The target is the cobalt import ATP-binding protein CbiO, from Enterobacteriaceae.

Target sequence: MAEDEIARRIDDALTLVDAQHFRRQPIQCLSHGQKKRVAIAGALVLRARYLLLDEPTAGLDPSGRTQMIDIIKRIVAQGNHVVISSHDIDLIYEVSDTVYVLRRGEVLAEGTPGEVFAQRELIEQAGLSQPWLVKLHAELGLPLCKTEAEFFRRMREKGTV

Starting minibinder: GYIFAIISDTYKKKNPEDYIEEIKEEVKELLEEFLEEKDYEDSEVEVEIFEDENNIFYTIPFDSDDDDDEEISPRDLVNLLIKIRKVFKRILS

Predicted complex (target, then binder):
């Protein structure tokens, strides 16, 4: 029946965004991070292949930010395309396949996160800072790593401990 | 799926709560125009926007209608995002 299928889609979407516990709660009772996850779940019920997310981590505490990152990765793993607008440079460095830097409506740079964020002067002209992992590479000559976990793993191996 | 795009256009925000419906209407029109230009005119368009601690969070889900439709290119999606952020900048700055 169509009603049973809709209910199932809602359950699947809420589970994907870790919001199944909030299904029956009024929107006014939810935290800001819970509201964002419910909004994303609603988009998933529509089975959209393309999601545009503006500032997905703004206003979130560290645990909420980590959770949002994991949700975005799960959405992409299911075959959806996500376009993110954000000033959270470390989020973008971690999750993006391709980065576009915009200024005044024009694309200043396009490429992989490593290629784009290595251009320090361009990033500063755009009013941004380099990701800290990129700074470690650029300023200290350390290996360019995509994640903190990779960086610390490689540093521990070099340290001979 | 793929993840792309990031943005440096900064602007000072007005109180977004007063402008949410205007923004939704203009963004919906932009998305509908974009989909029509790419021959996806039968696609349903939904816009979710809410204010969160003086930031705007939105999701814009959309799909092409047809299994045989070409995927929307990353550059076209970025151009759409640029147009959307111009609306935000005009209304909120």
């Amino acid at each position: 029946m169509a009603e049973d299928e809709i209910a199932r889609r809602i359950d699947d979407a809420l589970t994907l965004v870790d919001a199944q516990h909030f299904r029956r709660q009024p929107i006014q009772c939810l935290s800001h991070g819970q509201k964002k996850r419910v909004a994303i779940a609603g988009a998933l019920v529509l089975r959209a292949r393309y999601l545009l997310l503006d500032e997905p981590t703004a206003g979130l505490d560290p645990s909420g930010r980590t959770q949002m990152i994991d949700i975005i990765k799960r959405i992409v793993a299911q075959g959806n395309h996500v376009v993110i607008s954000s000033h959270d440079i470390d989020l973008i460095y971690e999750v993006s396949d391709t980065v576009y830097v915009l200024r005044r409506g024009e694309v200043l740079a396009e490429g992989t996160p490593g290629e784009v964020f290595a251009q320090r002067e361009l990033i500063e002209q755009a009013g941004l800072s380099q990701p800290w992992l990129v700074k470690l590479h650029a300023e200290l000559g350390l290996p360019l790593c995509k994640t903190e976990a990779e960086f610390f793993r490689r540093m521990r191996e070099k340290g001979t401990v | 799926g793929y993840i792309f795009a990031i943005i440096s256009d900064t602007y000072k925000k007005k109180n977004p709560e007063d402008y949410i419906e205007e923004i939704k209407e203009e963004v919906k029109e932009l998305l509908e125009e974009f989909l029509e230009e790419k021959d996806y005119e039968d696609s349903e368009v939904e816009v979710e926007i809410f204010e969160d601690e003086n930031n705007i969070f939105y999701t814009i889900p959309f799909d092409s209608d047809d299994d045989d439709d070409e995927e929307i290119s990353p550059r076209d999606l970025v151009n759409l995002l640029i147009k959307i952020r111009k609306v935000f900048k005009r209304i909120l700055s």

All structures and binding effects here are computed rather than measured, and they may be mistaken.

## Round 1: binder position 72

The first variant has valine in place of Ile72. It is predicted to bind about as well as the starting design, which remains the template, meaning the best design so far and the base for the next swap.

Ile72 lies in a loop, resting against the target's Tyr50 and hydrogen-bonding to it through the backbone. Valine, one carbon shorter, only grazes that ring, so this contact seems to contribute little.

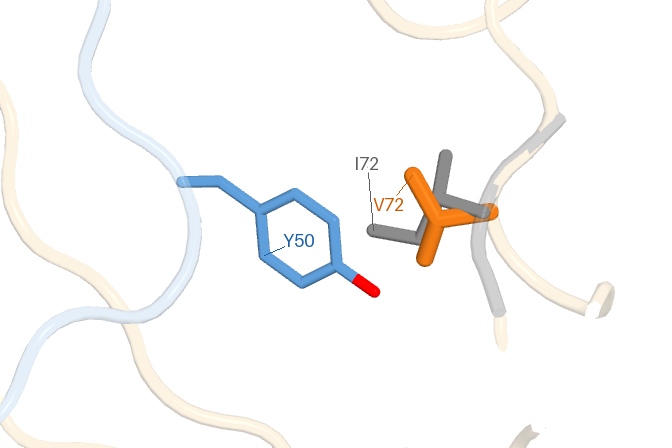
Valine in place of Ile72, beside the target's Tyr50, with the old side chain gray, the new one orange and the target blue. Here and below, any dashes link polar atoms that lie close in one sampled model; a bond that most other predictions lack is treated as absent in the text.

## Round 2: binder position 8

Alanine in place of Ser8 leaves predicted affinity essentially as it is, and the template is unchanged.

This loop serine follows the binder's first strand and only brushes the target's His87. Alanine gives up the hydroxyl and forms a backbone hydrogen bond with the target's Ser86. Such a bond needs no particular side chain, and here it brings no clear advantage.

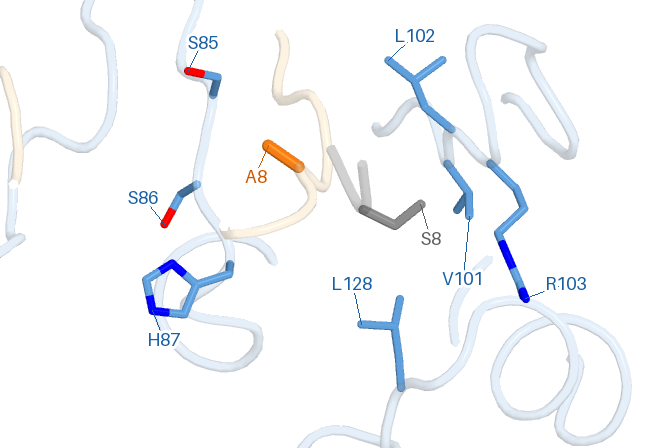
Alanine in place of Ser8, near the target's Ser85, Ser86 and His87.

## Round 3: binder position 4

With arginine in place of Phe4, the variant is expected to outperform the template, and the swap is carried forward.

Both residues, in the first strand, make backbone hydrogen bonds with the target's Val82 and Ile84 and lie against its Val83, Thr98 and Tyr100. Arginine's long hydrocarbon stem can stand in for some of a ring's packing. The binder's Leu81 also gains contact with the target's Ile84, but contacts this similar do not really explain the improvement.

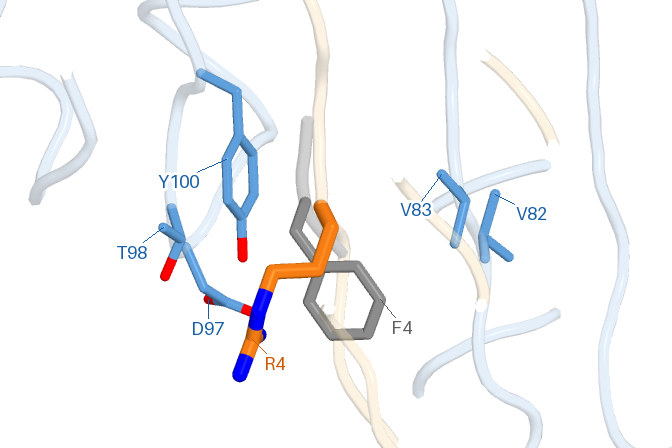
Arginine in place of Phe4, among the target's Val82, Val83, Thr98 and Tyr100.

## Round 4: binder positions 46 and 58

This variant has serine in place of Glu46 and leucine in place of Tyr58. It is predicted to be the stronger binder and becomes the template.

In the second strand, Glu46 hardly reaches the target's Leu46, and serine makes no lasting contact. In the third, Tyr58 packs against the target's Leu52, whereas leucine lightly touches Ala48, Tyr50 and Leu52. Neither swap adds firm packing, so the reason for the gain is unclear, and neither can be credited alone.

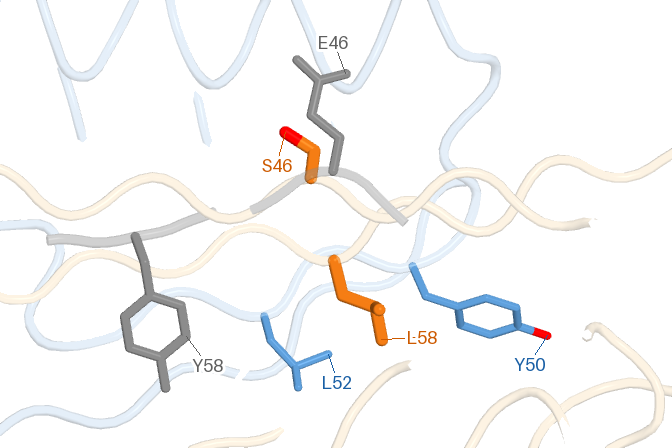
Leucine in place of Tyr58 and serine in place of Glu46, with the target's Tyr50 and Leu52 and the old binder laid onto the new pose.

## Round 5: binder position 3

Proline in place of Ile3 greatly weakens predicted affinity and is dropped.

Ile3 does two jobs in the first strand. Its side chain nestles among the target's Ile72, Val76, Val95 and Ser96, while its backbone hydrogen-bonds to Asp97 and Thr98. Proline keeps only faint contacts, and the binder's Gly1 and Tyr2 lose their backbone bonds as well. Proline has no amide hydrogen to donate and fits poorly into a sheet, so it probably unzips the start of the strand.

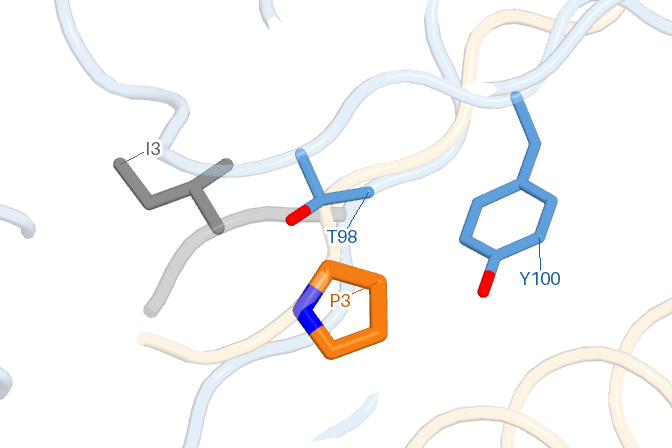
Proline in place of Ile3, near the target's Thr98 and Tyr100, with the old binder laid onto the new pose.

## Round 6: binder positions 53 and 81

With tyrosine in place of Glu53 and glutamate in place of Leu81, the template is expected to remain the better binder.

The loop tyrosine leans on the target's His32, which Glu53 scarcely reaches. Leu81, in the second helix, covers the target's Val83, Ile84 and Ser85. Glutamate loses the Ile84 contact and brings a negative charge close to the target's Asp54. Repulsion and the cost of burying a charge are likely causes, though the swaps are not tested separately.

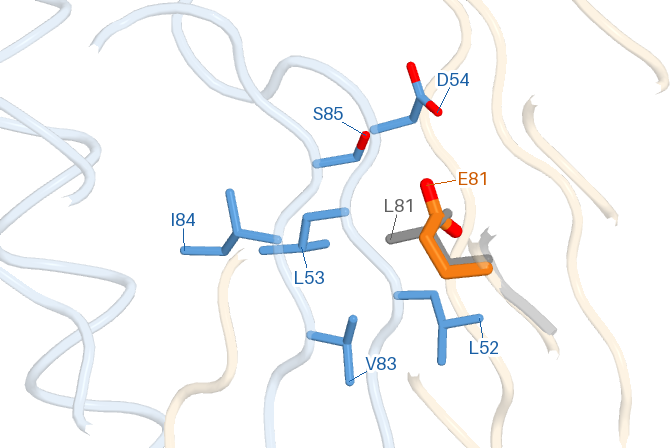
Glutamate in place of Leu81, near the target's Asp54, Val83, Ile84 and Ser85.

## Round 7: binder positions 3, 6 and 84

Here the binder has valine in place of Ile3, lysine in place of Ile6 and valine in place of Ile84. It is predicted to bind far more weakly and is set aside.

Val3 still meets the target's Val95 and Ser96, but loses its Ile72 and Val76 contacts and the backbone bonds to Asp97 and Thr98. Lys6 keeps the packing on the target's Ser85 and Leu102 but loses the backbone bonds to its Ile84 and Ser86. The helical position 84 has little contact either way. Loosened strand pairing is the probable cause, although no single swap can be blamed.

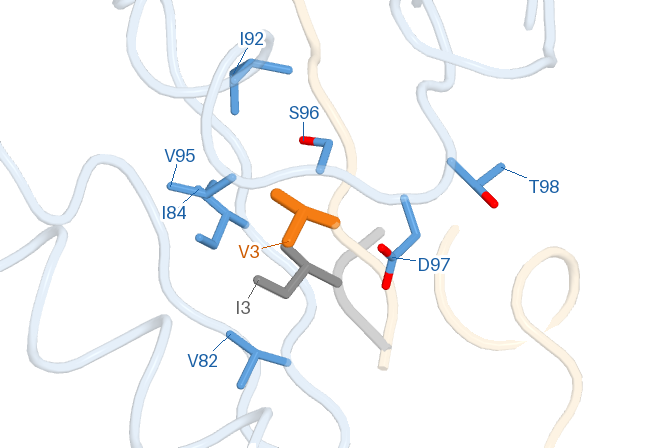
Valine in place of Ile3, among the target's Ile84, Val95, Ser96, Asp97 and Thr98.

## Round 8: binder positions 5 and 86

Glutamate in place of Ala5, together with arginine in place of Lys86, sharply lowers predicted affinity. Neither is kept.

Ala5 points its methyl group from the first strand toward the target's Ile84 and Ile92. Glutamate retains those contacts and adds a hydrogen bond to the target's Ser96, but the binder's Gly1, Tyr2 and Ile3 lose backbone bonds. Helical position 86 just skims the target's Gly105 with either residue. A larger, charged group in a hydrophobic spot may be prying the strand away.

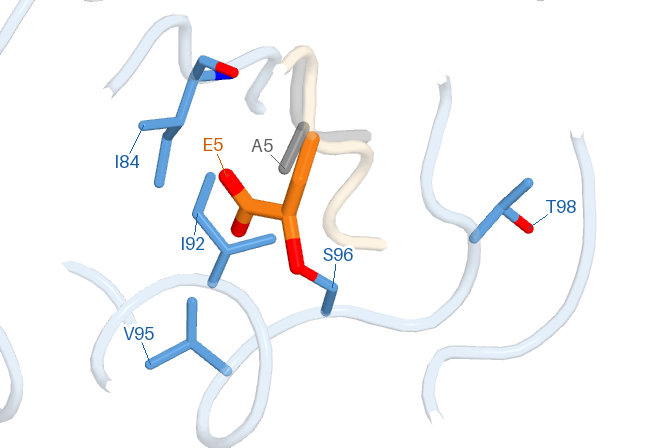
Glutamate in place of Ala5, near the target's Ile84, Ile92 and Ser96.

## Round 9: binder positions 5 and 53

With glutamate in place of Ala5 and glycine in place of Glu53, the template is expected to stay far ahead.

The binder shifts on the target. Glu5 loses alanine's packing and its backbone bonds to the target's Thr98 and Tyr100, ending up loosely beside Gly105. Position 53 remains at the fringe of the target's His32. A second large loss with a different companion swap points toward Glu5 as the cause.

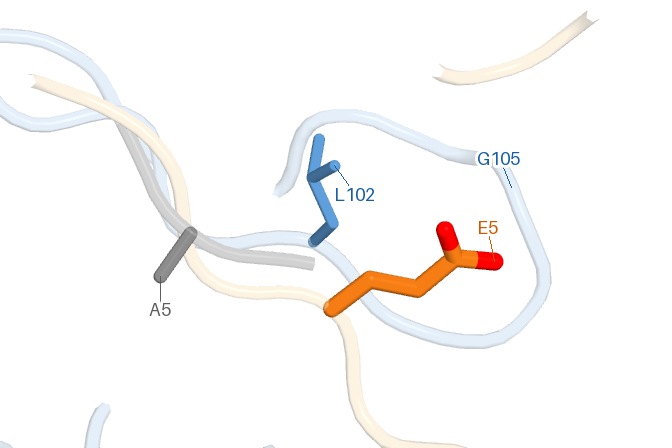
Glutamate in place of Ala5, near the target's Leu102 and Gly105, with the old binder laid onto the new pose.

## Round 10: binder positions 75 and 78

This variant has glutamate in place of Arg75 and leucine in place of Val78. It is modelled as a much weaker binder and is not kept.

In the second helix, Arg75 forms a salt bridge with the target's Glu110 and lies against Val107, while Val78 rests on Tyr100. The variant docks differently, with Glu75 paired to the target's Arg23 and Arg24, and Leu78 against its Ile10, Leu14, Ala41 and Val45. Reversing the charge facing Glu110 may disfavor the original site. New contacts in another pose need not make up for the old ones.

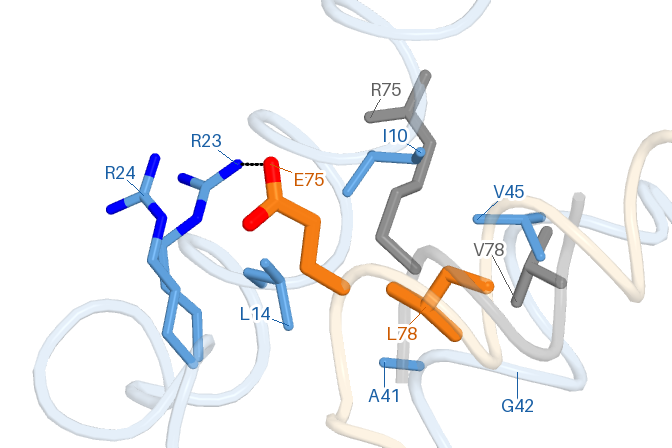
Glutamate in place of Arg75 and leucine in place of Val78, near the target's Ile10, Leu14, Arg23 and Arg24, with the old binder laid onto the new pose.

## Round 11: binder positions 4 and 60

Tyrosine in place of Arg4, with alanine in place of Ile60, greatly reduces predicted affinity. The template stays.

Position 4 leaves its usual partners, the target's Val82 and Ile84, and instead bonds to the backbones of Ala39, Tyr50 and Leu52. In the third strand, alanine loses Ile60's packing on the target's Tyr50. The strands appear to be rearranged. Since the similar phenylalanine fits the original site at position 4, a ring alone is an unconvincing explanation, and trimming Ile60 may matter too.

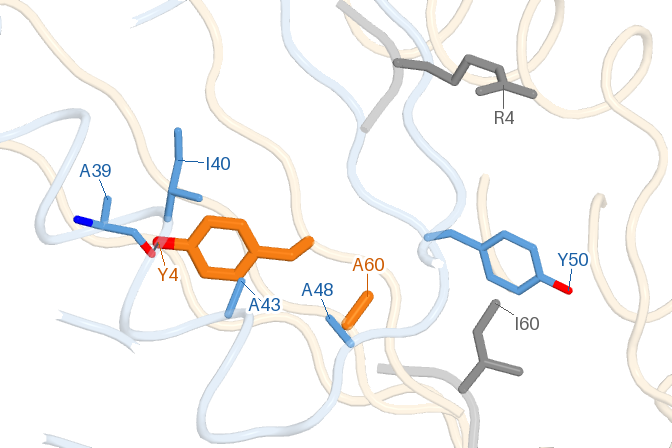
Tyrosine in place of Arg4 and alanine in place of Ile60, near the target's Ala39, Ala43 and Tyr50, with the old binder laid onto the new pose.

## Round 12: binder positions 48, 50 and 88

With aspartate in place of Glu48, histidine in place of Phe50 and methionine in place of Phe88, the variant is expected roughly to match the template, which is retained.

In the second strand, position 48 loses a glancing contact with the target's Ala39. Phe50 covers the target's His32, Lys35 and Ala39, and histidine keeps only Ala39. Helical Met88 lies against the target's Asp54 as phenylalanine does. The binder's Leu58 and Ile60 gain backbone bonds to the target's Asp54 and Leu52, which may offset the lost packing.

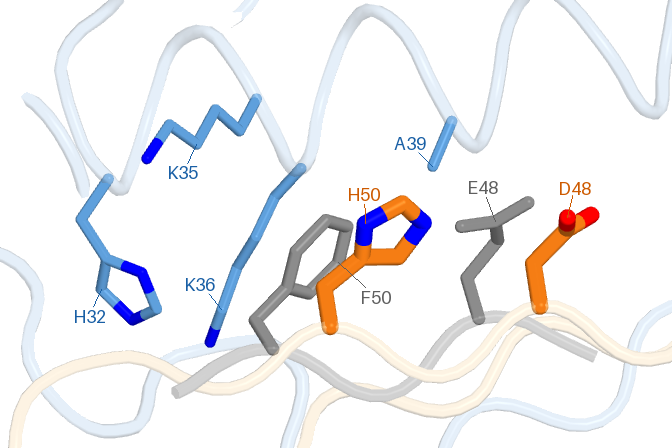
Histidine in place of Phe50 and aspartate in place of Glu48, near the target's His32, Lys35 and Ala39.

## Round 13: binder position 57

The next variant has methionine in place of Phe57. It is predicted to bind much more weakly and is dropped.

Phe57 reaches from the third strand to the target's Ile40 and Leu53. Methionine touches both and adds Ala39, while the binder's Ala5 and Ser8 lose contacts farther away. These changes do not readily explain so large a drop. A rigid, flat ring may fill this hydrophobic site better than a flexible chain does.

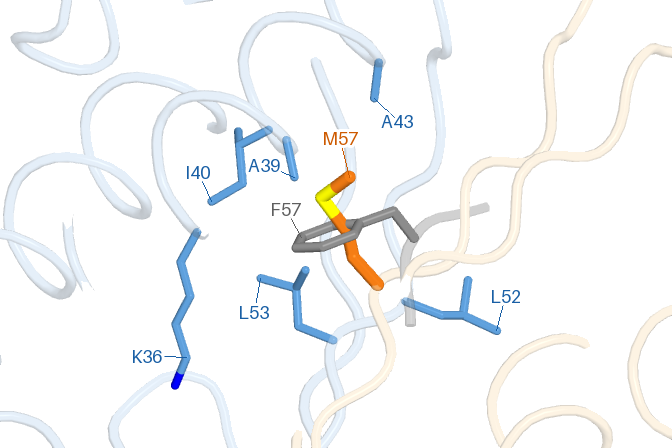
Methionine in place of Phe57, among the target's Ala39, Ile40 and Leu53.

## Round 14: binder positions 50 and 53

Arginine in place of Phe50, with lysine in place of Glu53, leaves predicted affinity about level. The template is unchanged.

Arginine only brushes the target's Ile27, Lys35 and Ala39, and Lys53 has no lasting contact. The binder's Leu58 and Ile60 gain the same backbone bonds as in round 12. Taken together, these rounds suggest that Phe50, unlike Phe57, is replaceable.

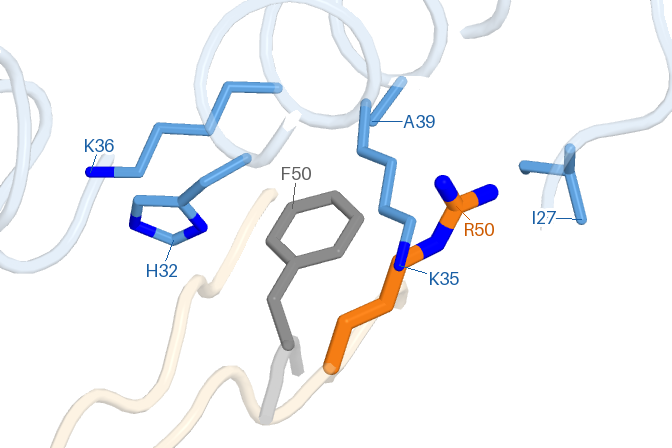
Arginine in place of Phe50, near the target's Ile27, Lys35 and Ala39.

## Round 15: binder positions 5 and 82

With glutamine in place of Ala5 and valine in place of Ile82, the template is expected to remain by far the better binder.

Helical Val82 keeps isoleucine's contact with the target's Leu102 and adds Gly105. Gln5 keeps alanine's contacts and hydrogen-bonds to the target's Ser96, yet the binder's Gly1 and Tyr2 again lose backbone bonds. Glutamine is uncharged, so size or polarity seems to be the trouble at position 5, although every swap there has had a companion.

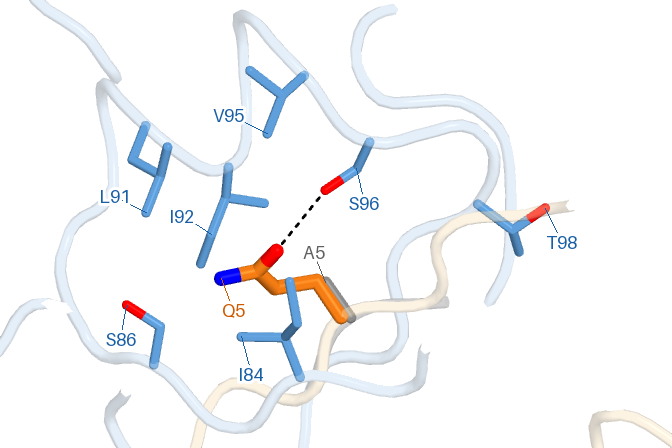
Glutamine in place of Ala5, near the target's Ile84, Ile92 and Ser96.

## Round 16: binder positions 56, 75 and 86

This variant has arginine in place of Ile56, tryptophan in place of Arg75 and asparagine in place of Lys86. It is predicted to be the weaker binder and is not kept.

Arg56, in the third strand, turns a faint contact with the target's Asp54 into a salt bridge. Trp75 lies against the target's Tyr100 and Val107 but gives up the bridge to Glu110, and Asn86 drifts from Gly105. The binder's Ile3 also loses its backbone bond to the target's Thr98. As in round 10, losing Arg75 may contribute, but its effect is not isolated.

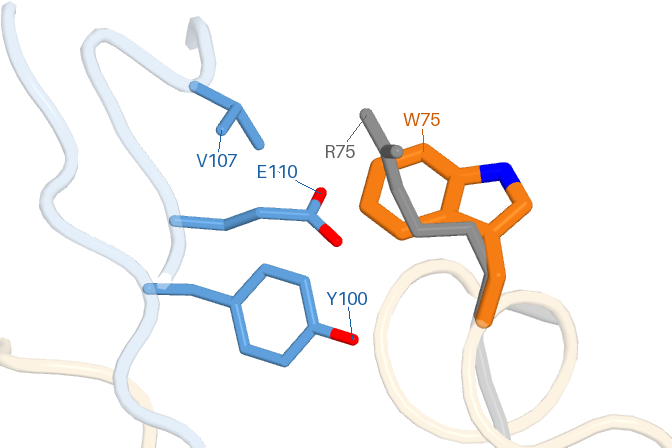
Tryptophan in place of Arg75, near the target's Tyr100, Val107 and Glu110.

## Round 17: binder positions 48, 52 and 63

Asparagine in place of Glu48, histidine in place of Asp52 and threonine in place of Asp63 together improve predicted affinity. All are carried forward.

Position 48 still only grazes the target's Ala39. His52, in the second strand, packs against the target's His32, where the template's aspartate has no stable contact. Thr63, in the third, settles on the target's Leu46 and Ala48, whereas aspartate merely skims Arg47. The binder's Leu58 and Ile60 gain backbone bonds, but they do so without net benefit in rounds 12 and 14. The added packing or the removal of acidic groups may therefore matter, though the credit cannot be divided.

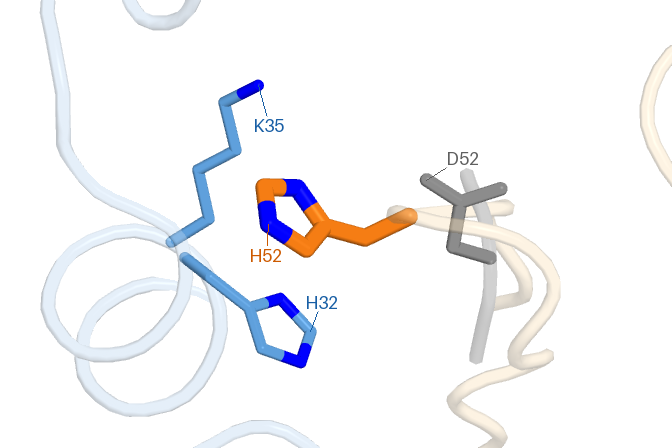
Histidine in place of Asp52, near the target's His32 and Lys35.

## The resulting design

The round 17 variant is the best overall, predicted to bind far better than the starting design and with a confidently modelled interface. It carries Arg4, Ser46, Asn48, His52, Leu58 and Thr63.

Final sequence: GYIRAIISDTYKKKNPEDYIEEIKEEVKELLEEFLEEKDYEDSEVSVNIFEHENNIFLTIPFTSDDDDDEEISPRDLVNLLIKIRKVFKRILS

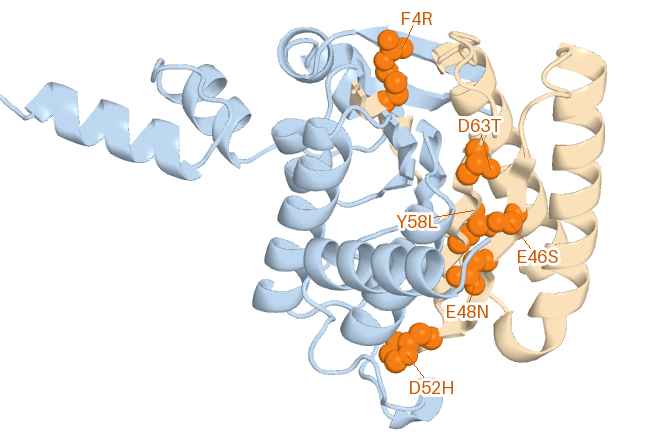
The final complex, with the target pale blue, the binder pale orange and the side chains that differ from the start shown as orange spheres.

## What this target wants

The predictions favor a binder that pairs its strands with the target's. The binder's first strand bonds to the target's Val82 to Ser86 on one side and Asp97 to Tyr100 on the other. It does best with isoleucine at positions 3 and 6, a small alanine at 5, and arginine over phenylalanine at 4. The third strand pairs with the target's Arg49 to Asp54, and the favored designs keep the ring of Phe57 against the target's Ile40, along with a hydrophobic Ile60.

On the binder's second helix, the predictions favor a hydrophobic Leu81 over the target's Val83 and a positive Arg75 facing its Glu110. Toward the edges, the binder's His52 and Thr63 add packing, while positions 8, 48, 50, 72 and 88 tolerate the swaps tried.

The changes to avoid, by these predictions, are proline at position 3, larger polar residues at 5, methionine at 57, and probably acidic residues facing the target's Asp54 or Glu110. An extra hydrogen bond or salt bridge does not rescue any variant whose first strand loses backbone pairing.